The target is a probable phosphoglycerate mutase from Actinomycetes: MRTLYAVTHPEATHHVERVVGGWHDSRLTPAGLSAAAAIAQALRAQIPDGAEVELFSSDLLRTRQTAEKVAELFGVSPILDPRLREKSYGEAGGRPQEWLDRRFIPPPAAGERLEHDEGVAGAETRAAVAGRVYAAMDEVVRRPCEHKIIVTCARTTFSHNRAVVSLGDTRHLG

The starting binder is a nanobody, numbered sequentially along its chain: DVQLQASGGGSVQAGGSLRLSCVASQNLSRFFVFGWYRQVPGSQRERVALIAGRLTEYAGSVEGRFTISRDNAKNSIYLQMNNLKPEDSAVYYCRAQDFRSYWGQGTQVTVSS

Co-folded model of the target and the binder:
Amino acid sequence: MRTLYAVTHPEATHHVERVVGGWHDSRLTPAGLSAAAAIAQALRAQIPDGAEVELFSSDLLRTRQTAEKVAELFGVSPILDPRLREKSYGEAGGRPQEWLDRRFIPPPAAGERLEHDEGVAGAETRAAVAGRVYAAMDEVVRRPCEHKIIVTCARTTFSHNRAVVSLGDTRHLG
Amino acid sequence: DVQLQASGGGSVQAGGSLRLSCVASQNLSRFFVFGWYRQVPGSQRERVALIAGRLTEYAGSVEGRFTISRDNAKNSIYLQMNNLKPEDSAVYYCRAQDFRSYWGQGTQVTVSS
């Protein structure tokens, strides 16, 4: 049985500064660092002592900082994978959130959603994000290790195939 | 580098079927998104079908008639086209994407009334 622990990074500076995150390489706030430590303790409490653990993270600073708190407690090194990054907002990254809100064209509720052009140059489509996250997760789940911790902002449905334990405060995520 | 070879086009009567193939020069596991697109002269290339992980999506005009699939062992992506209509006539292109997009050369599909 393989158990996946999905961890979203906590509060980062782009949330407080009200700028677009995406691939803008913001860092955790002091409150975010404290929350990351609490998440790491919660994981330590749930995973049996001596169990083999693999740790995966996107390569963005805010997810790396979250993964480092976990790595310290488990004595493992995170495997960094850019396929686990948050959706890119292209030219909007690091700009005021209001700038994006005025320009953003939301996808339709049904129909052609996966390649929908959101009106922002360089932003990823939903297809691109889904494709890369599924590719990464398929590789992760095929590995024999029983306990796998994944630190990411990207959310993709895994309910069909795996037991998933979600940790972290997602109130700052859109 | 990355090369995609599309084939399987041809002429067919309306109501007929064709299967397009696209062979990649590299293992399909490298890529995140696969797609088929089509273009008639003077128009923009239009998306026909795509696979993104476990998700598939079709243009409304082909849904229920076309099926995209992949075969990792053959490094191939396919488009099964059933119940073809004259408006499906176009040059068809395959696409594979990691952090960059790669396009095959086109294969012509011609559907006569």

The site spans helices and loops. Binder Phe32 (CDR1) rests against target Arg83, Gly131 and Arg132, and binder Phe99 (CDR3) against target Trp23, Pro82 and the same arginines. CDR2 reaches target Ala127, Tyr134 and Asp138, as well as the target loop from Glu112 to Glu115, whose glutamates form salt bridges with binder Arg47 and Arg95.

All structures and outcomes here come from computed predictions, not measured affinities. Each step makes replacements in the working design, the best binder so far.

## Step 1

What follows from changing phenylalanine 32 to glutamate and alanine 52 to isoleucine?

Result: The modelled interaction gets much weaker, with no reliable pose. Glutamate may lose the ring's packing despite complementing the target's arginines, or isoleucine may crowd target Ala127.

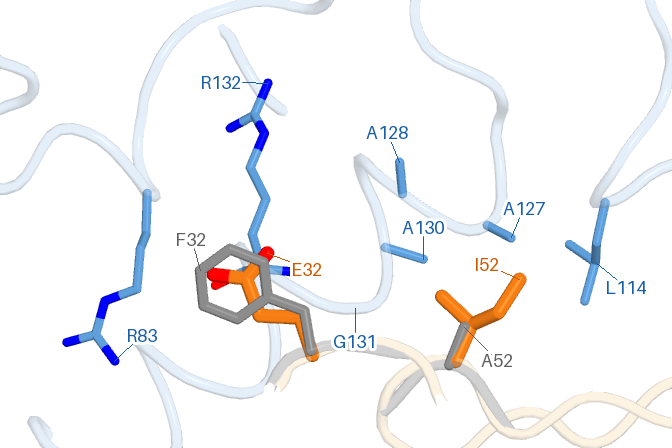
Glu32 and Ile52 overlaid on the earlier pose near target Arg83 and Ala127, with old side chains gray, new ones orange and target residues blue. Here and below, any dashes link polar atoms that lie close in one sampled model; the discussion ignores those that don't recur across predictions.

## Step 2

How does the design fare with phenylalanine 32 to leucine and glutamate 57 to isoleucine?

Result: It scores far below the start and cannot be placed confidently. Leucine offers no flat ring, and isoleucine cannot reproduce the glutamate's hydrogen bonds to the backbone of target Arg113 and Leu114. Either could matter.

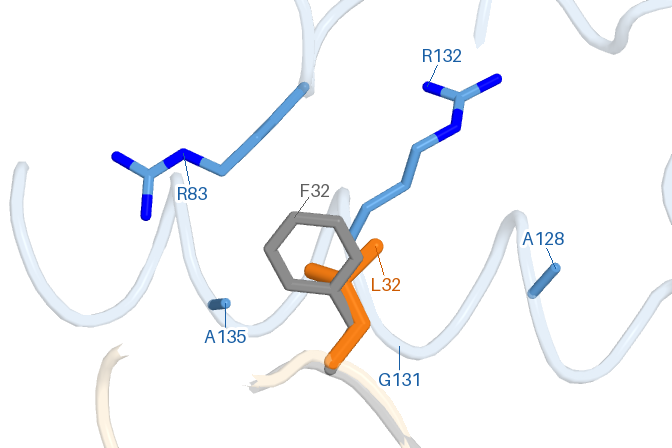
Leu32 overlaid on the earlier pose beside target Arg83 and Arg132.

## Step 3

What about arginine 54 to proline in CDR2 and serine 101 to glutamate in CDR3?

Result: This is a better predicted binder and becomes the working design. Proline gives up the salt bridge to target Asp138 but still touches target Tyr134, while binder Val33 gains contact with target Ala127. Position 101 has no lasting contact either way. Proline may stiffen CDR2, though neither replacement is tested alone.

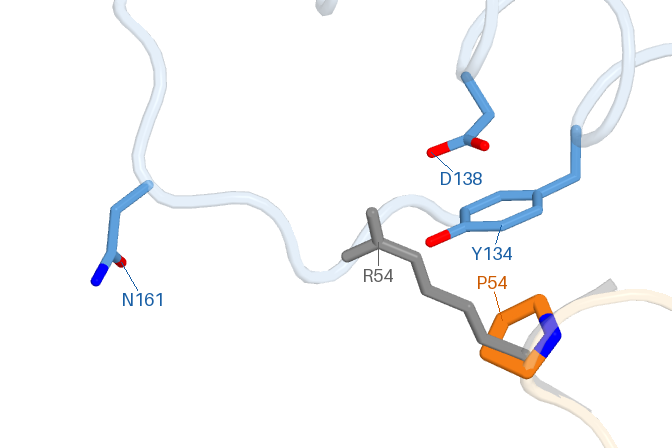
Arginine 54 to proline near target Tyr134 and Asp138.

## Step 4

How does CDR2 take leucine 50 to phenylalanine and glycine 53 to leucine?

Result: The variant falls far behind in the prediction, lacking a dependable pose. In the working design, Leu50 lies against target Leu114 and Glu115, and Gly53 grazes target Gly131 and Tyr134. Larger side chains may not fit.

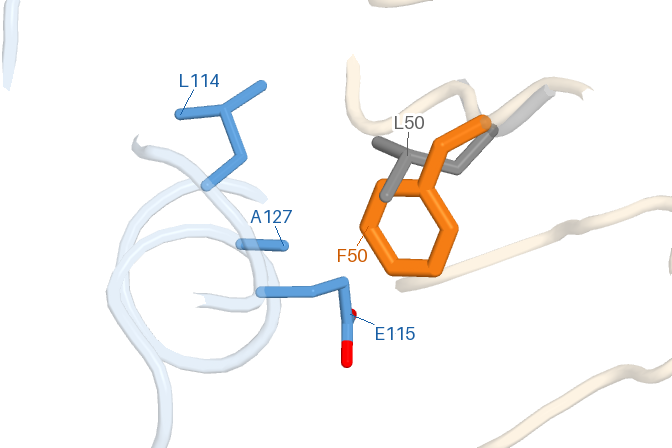
Phe50 overlaid on the earlier pose near target Leu114, Glu115 and Ala127.

## Step 5

What do leucine 50 to arginine and phenylalanine 99 to tyrosine do?

Result: They make a much poorer predicted binder of uncertain placement. Arginine might pair with target Glu115, but both replacements bring polar groups to packing positions, where shedding water may be costly.

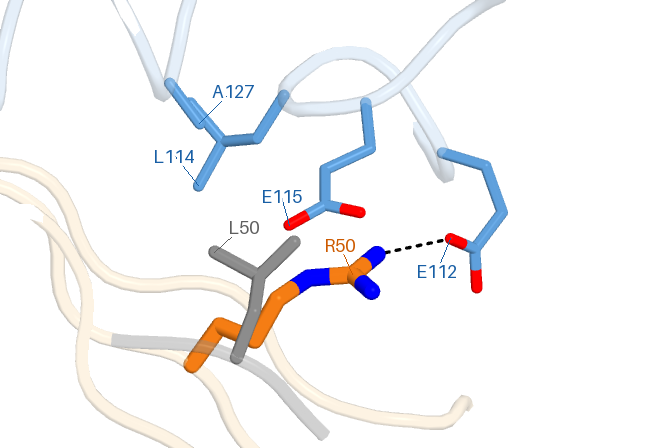
Leucine 50 to arginine near target Glu112, Leu114 and Glu115.

## Step 6

Where do alanine 52 to valine and glutamate 57 to asparagine leave the design?

Result: It scores about level, so the working design stays. Valine adds target Ala130 to its Ala127 contact. Asparagine still touches target Leu114 but loses target Glu112 and the backbone hydrogen bonds. Elsewhere, binder Tyr37 gains a hydrogen bond to target Glu115, binder Leu55 shifts from target Leu114 to Tyr134, and binder Val33 leaves target Ala127. Gains and losses may cancel.

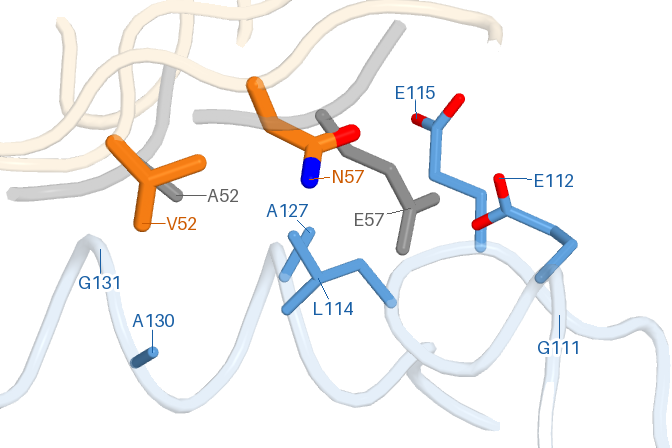
The Val52 and Asn57 replacements near target Leu114, Ala127 and Ala130.

## Step 7

What comes of threonine 56 to serine with glutamate 57 to tyrosine?

Result: The modelled interaction gets weaker. Position 56 only brushes target Leu114, as before. Tyrosine hydrogen-bonds to target Glu112 but loses the glutamate's packing and backbone bonds, probably a poor exchange. Binder Val33 and Leu50 also let go of target Ala127 and Leu114, respectively.

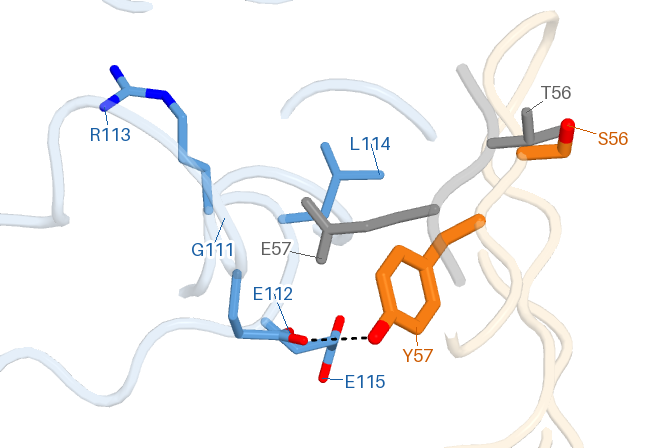
The Ser56 and Tyr57 replacements beside target Gly111 through Glu115.

## Step 8

How do glycine 53 to arginine and phenylalanine 99 to leucine compare?

Result: The pair scores far below the working design, and no trustworthy pose emerges. Arginine may crowd the target helix at Gly131, while leucine may cover less of target Trp23 and Pro82.

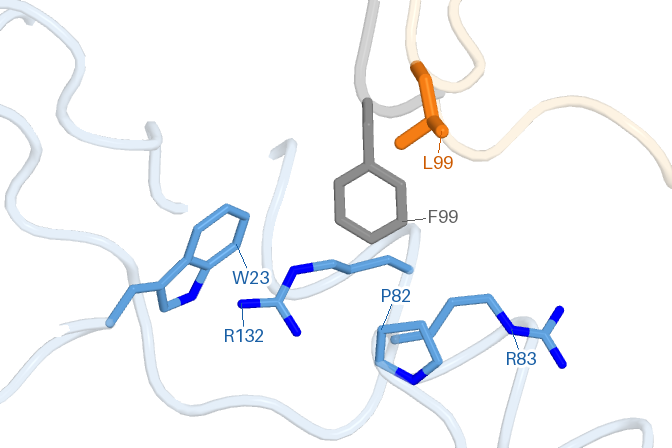
Phenylalanine 99 to leucine among target Trp23, Pro82, Arg83 and Arg132.

## Step 9

What happens with phenylalanine 32 to tyrosine and proline 54 to aspartate?

Result: Predicted binding is much weaker, and the pose is unresolved. Aspartate could lose packing against target Tyr134 and repel target Asp138, while tyrosine adds a hydroxyl to a packed ring.

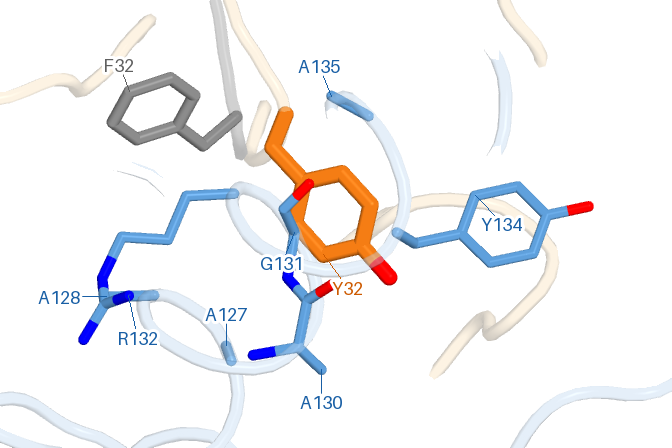
Tyr32 overlaid on the earlier pose near target Gly131 and Arg132.

## Step 10

What if phenylalanine 32 to glutamate comes with alanine 52 to serine?

Result: The design comes out far behind in the prediction, without a credible pose. Glutamate has now fared badly alongside both a large and a small residue 52, which suggests, without proving, that the lost ring matters.

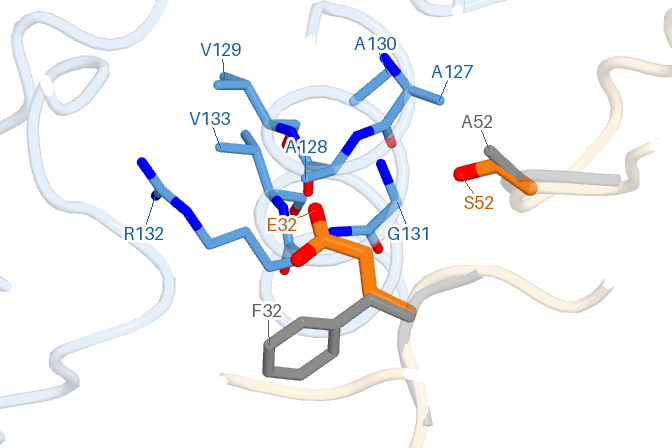
Glu32 and Ser52 overlaid on the earlier pose along target Ala127 through Val133.

## Step 11

What is the effect of phenylalanine 32 to alanine and arginine 95 to proline?

Result: This is a far poorer predicted binder, with no settled placement. Alanine removes the ring lying against target Gly131. Proline cannot form the salt bridge to target Glu115 and may distort the base of CDR3.

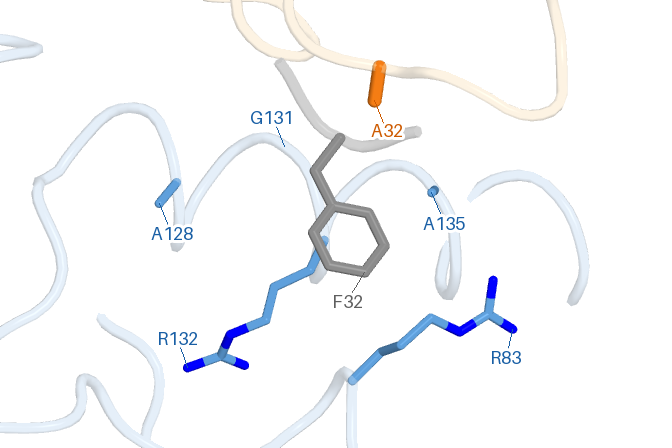
Phenylalanine 32 to alanine near target Arg83, Gly131 and Arg132.

## Step 12

How do valine 33 to alanine and glycine 53 to serine fare?

Result: They score far below the working design and leave the pose in doubt. Alanine may not reach target Ala127, and position 53 may need glycine's small size or backbone freedom.

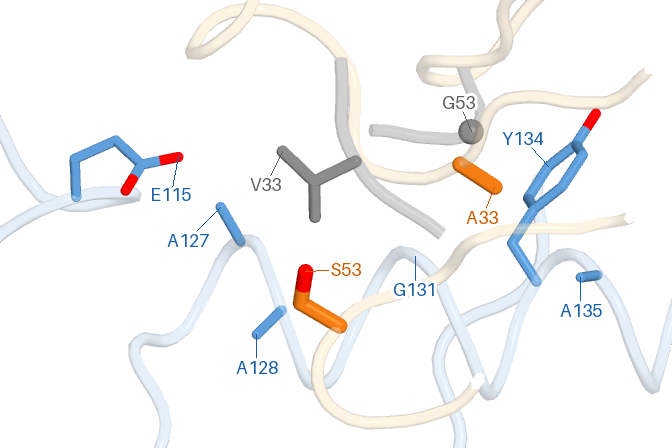
The Ala33 and Ser53 replacements near target Ala127, Gly131 and Tyr134.

## Step 13

What if phenylalanine 32 to tyrosine accompanies proline 54 to isoleucine?

Result: The modelled interaction gets weaker. The contacts do not explain why: tyrosine keeps the ring's partners and adds target Ala135, and isoleucine still meets target Tyr134. The drop is smaller than in step 9, so alongside binder Tyr32, isoleucine suits position 54 better than aspartate does.

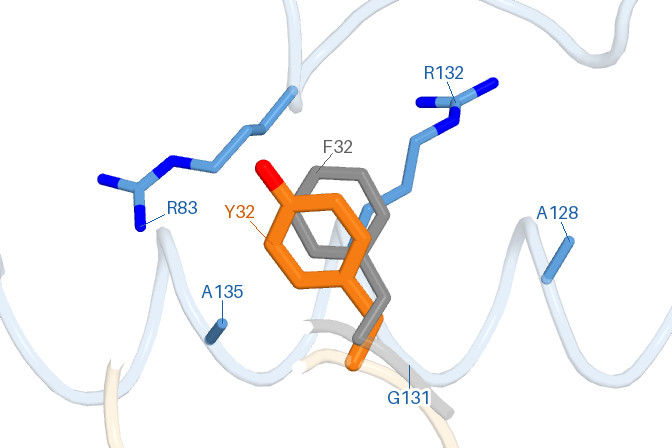
Phenylalanine 32 to tyrosine near target Arg83, Arg132 and Ala135.

## Step 14

What about phenylalanine 34 to leucine in CDR1 and arginine 100 to glycine in CDR3?

Result: The variant comes out ahead in the prediction, and both replacements carry forward. Neither position steadily touches the target before or after, but binder Val33 gains contact with target Ala128. The effect may be indirect, through how the neighboring binder residues sit.

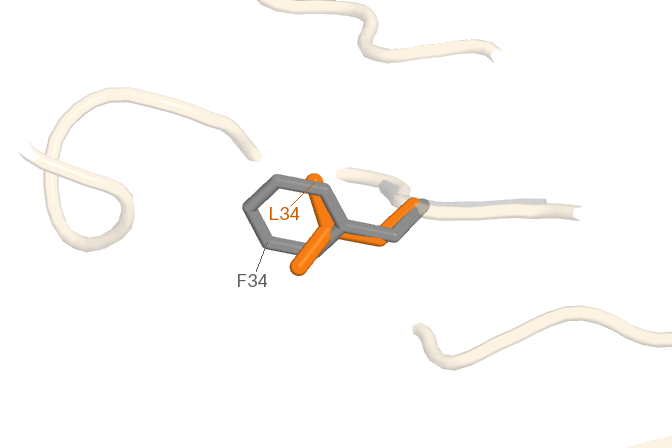
Phenylalanine 34 to leucine, with no target residue near enough to draw.

## Step 15

How does the design respond to leucine 55 to tyrosine and glutamate 57 to lysine?

Result: It scores far below the working design and has no reliable pose. Both original residues rest on target Leu114. Tyrosine may be too bulky there, and lysine, though opposite in charge to target Glu112, cannot accept hydrogen bonds from the backbone.

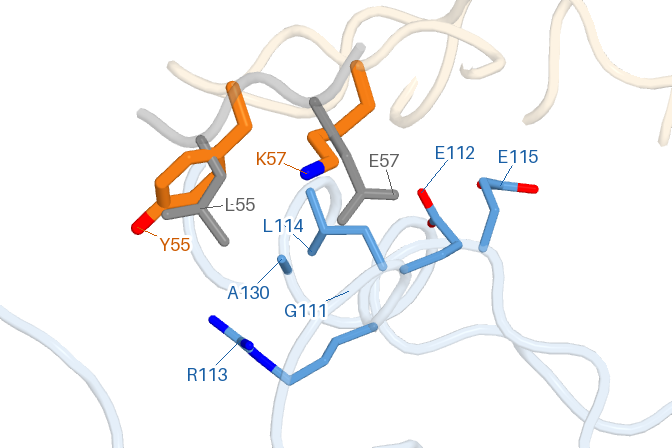
The Tyr55 and Lys57 replacements near target Glu112, Arg113 and Leu114.

## Step 16

What do serine 29 to lysine in CDR1 and phenylalanine 99 to tryptophan bring?

Result: The modelled interaction gets stronger, and both are kept. Tryptophan retains target Trp23, Pro82, Arg83 and Arg132, perhaps covering them more fully. Serine had no stable contact, while lysine sits near the like charge of target Arg142. Tryptophan therefore seems the likelier contributor, but it is not tested alone.

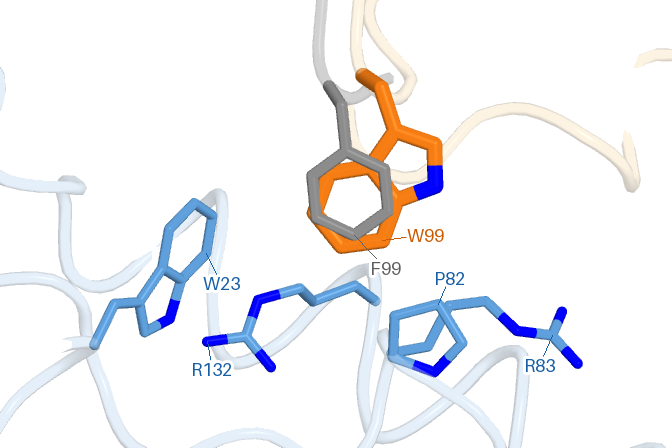
Phenylalanine 99 to tryptophan among target Trp23, Pro82, Arg83 and Arg132.

## What the predictions favor

The best design, from step 16, scores far above the start and carries Lys29, Leu34, Pro54, Trp99, Gly100 and Glu101: DVQLQASGGGSVQAGGSLRLSCVASQNLKRFFVLGWYRQVPGSQRERVALIAGPLTEYAGSVEGRFTISRDNAKNSIYLQMNNLKPEDSAVYYCRAQDWGEYWGQGTQVTVSS

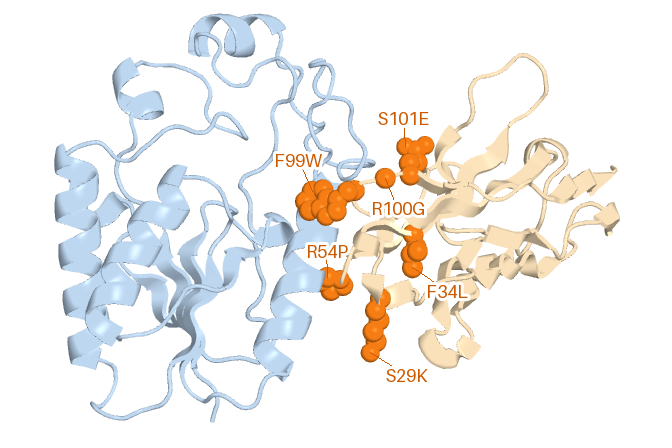
The final complex, with the target pale blue, the binder pale orange and replaced side chains as orange spheres.

Because replacements come in pairs, preferences at single positions are inferences. The predictions favor two aromatic anchors on the binder: phenylalanine at 32, against target Arg83, Gly131 and Arg132, and tryptophan at 99, beside target Trp23 and Pro82. They also favor modest nonpolar side chains, with binder Val33, Leu50 and Ala52 around target Ala127, binder Pro54 on target Tyr134, and binder Leu55 on target Leu114. At the target's Glu112 loop, binder Glu57 supplies hydrogen bonds to the backbone, while binder Arg47 and Gly60, never varied, engage Glu112 itself.

The predictions argue against removing either anchor ring, giving position 53 a side chain, enlarging residue 50, placing aspartate at 54, or putting isoleucine, tyrosine or lysine at 57. An opposite charge nearby on the target appears to be too little reason to give up existing packing or hydrogen bonds.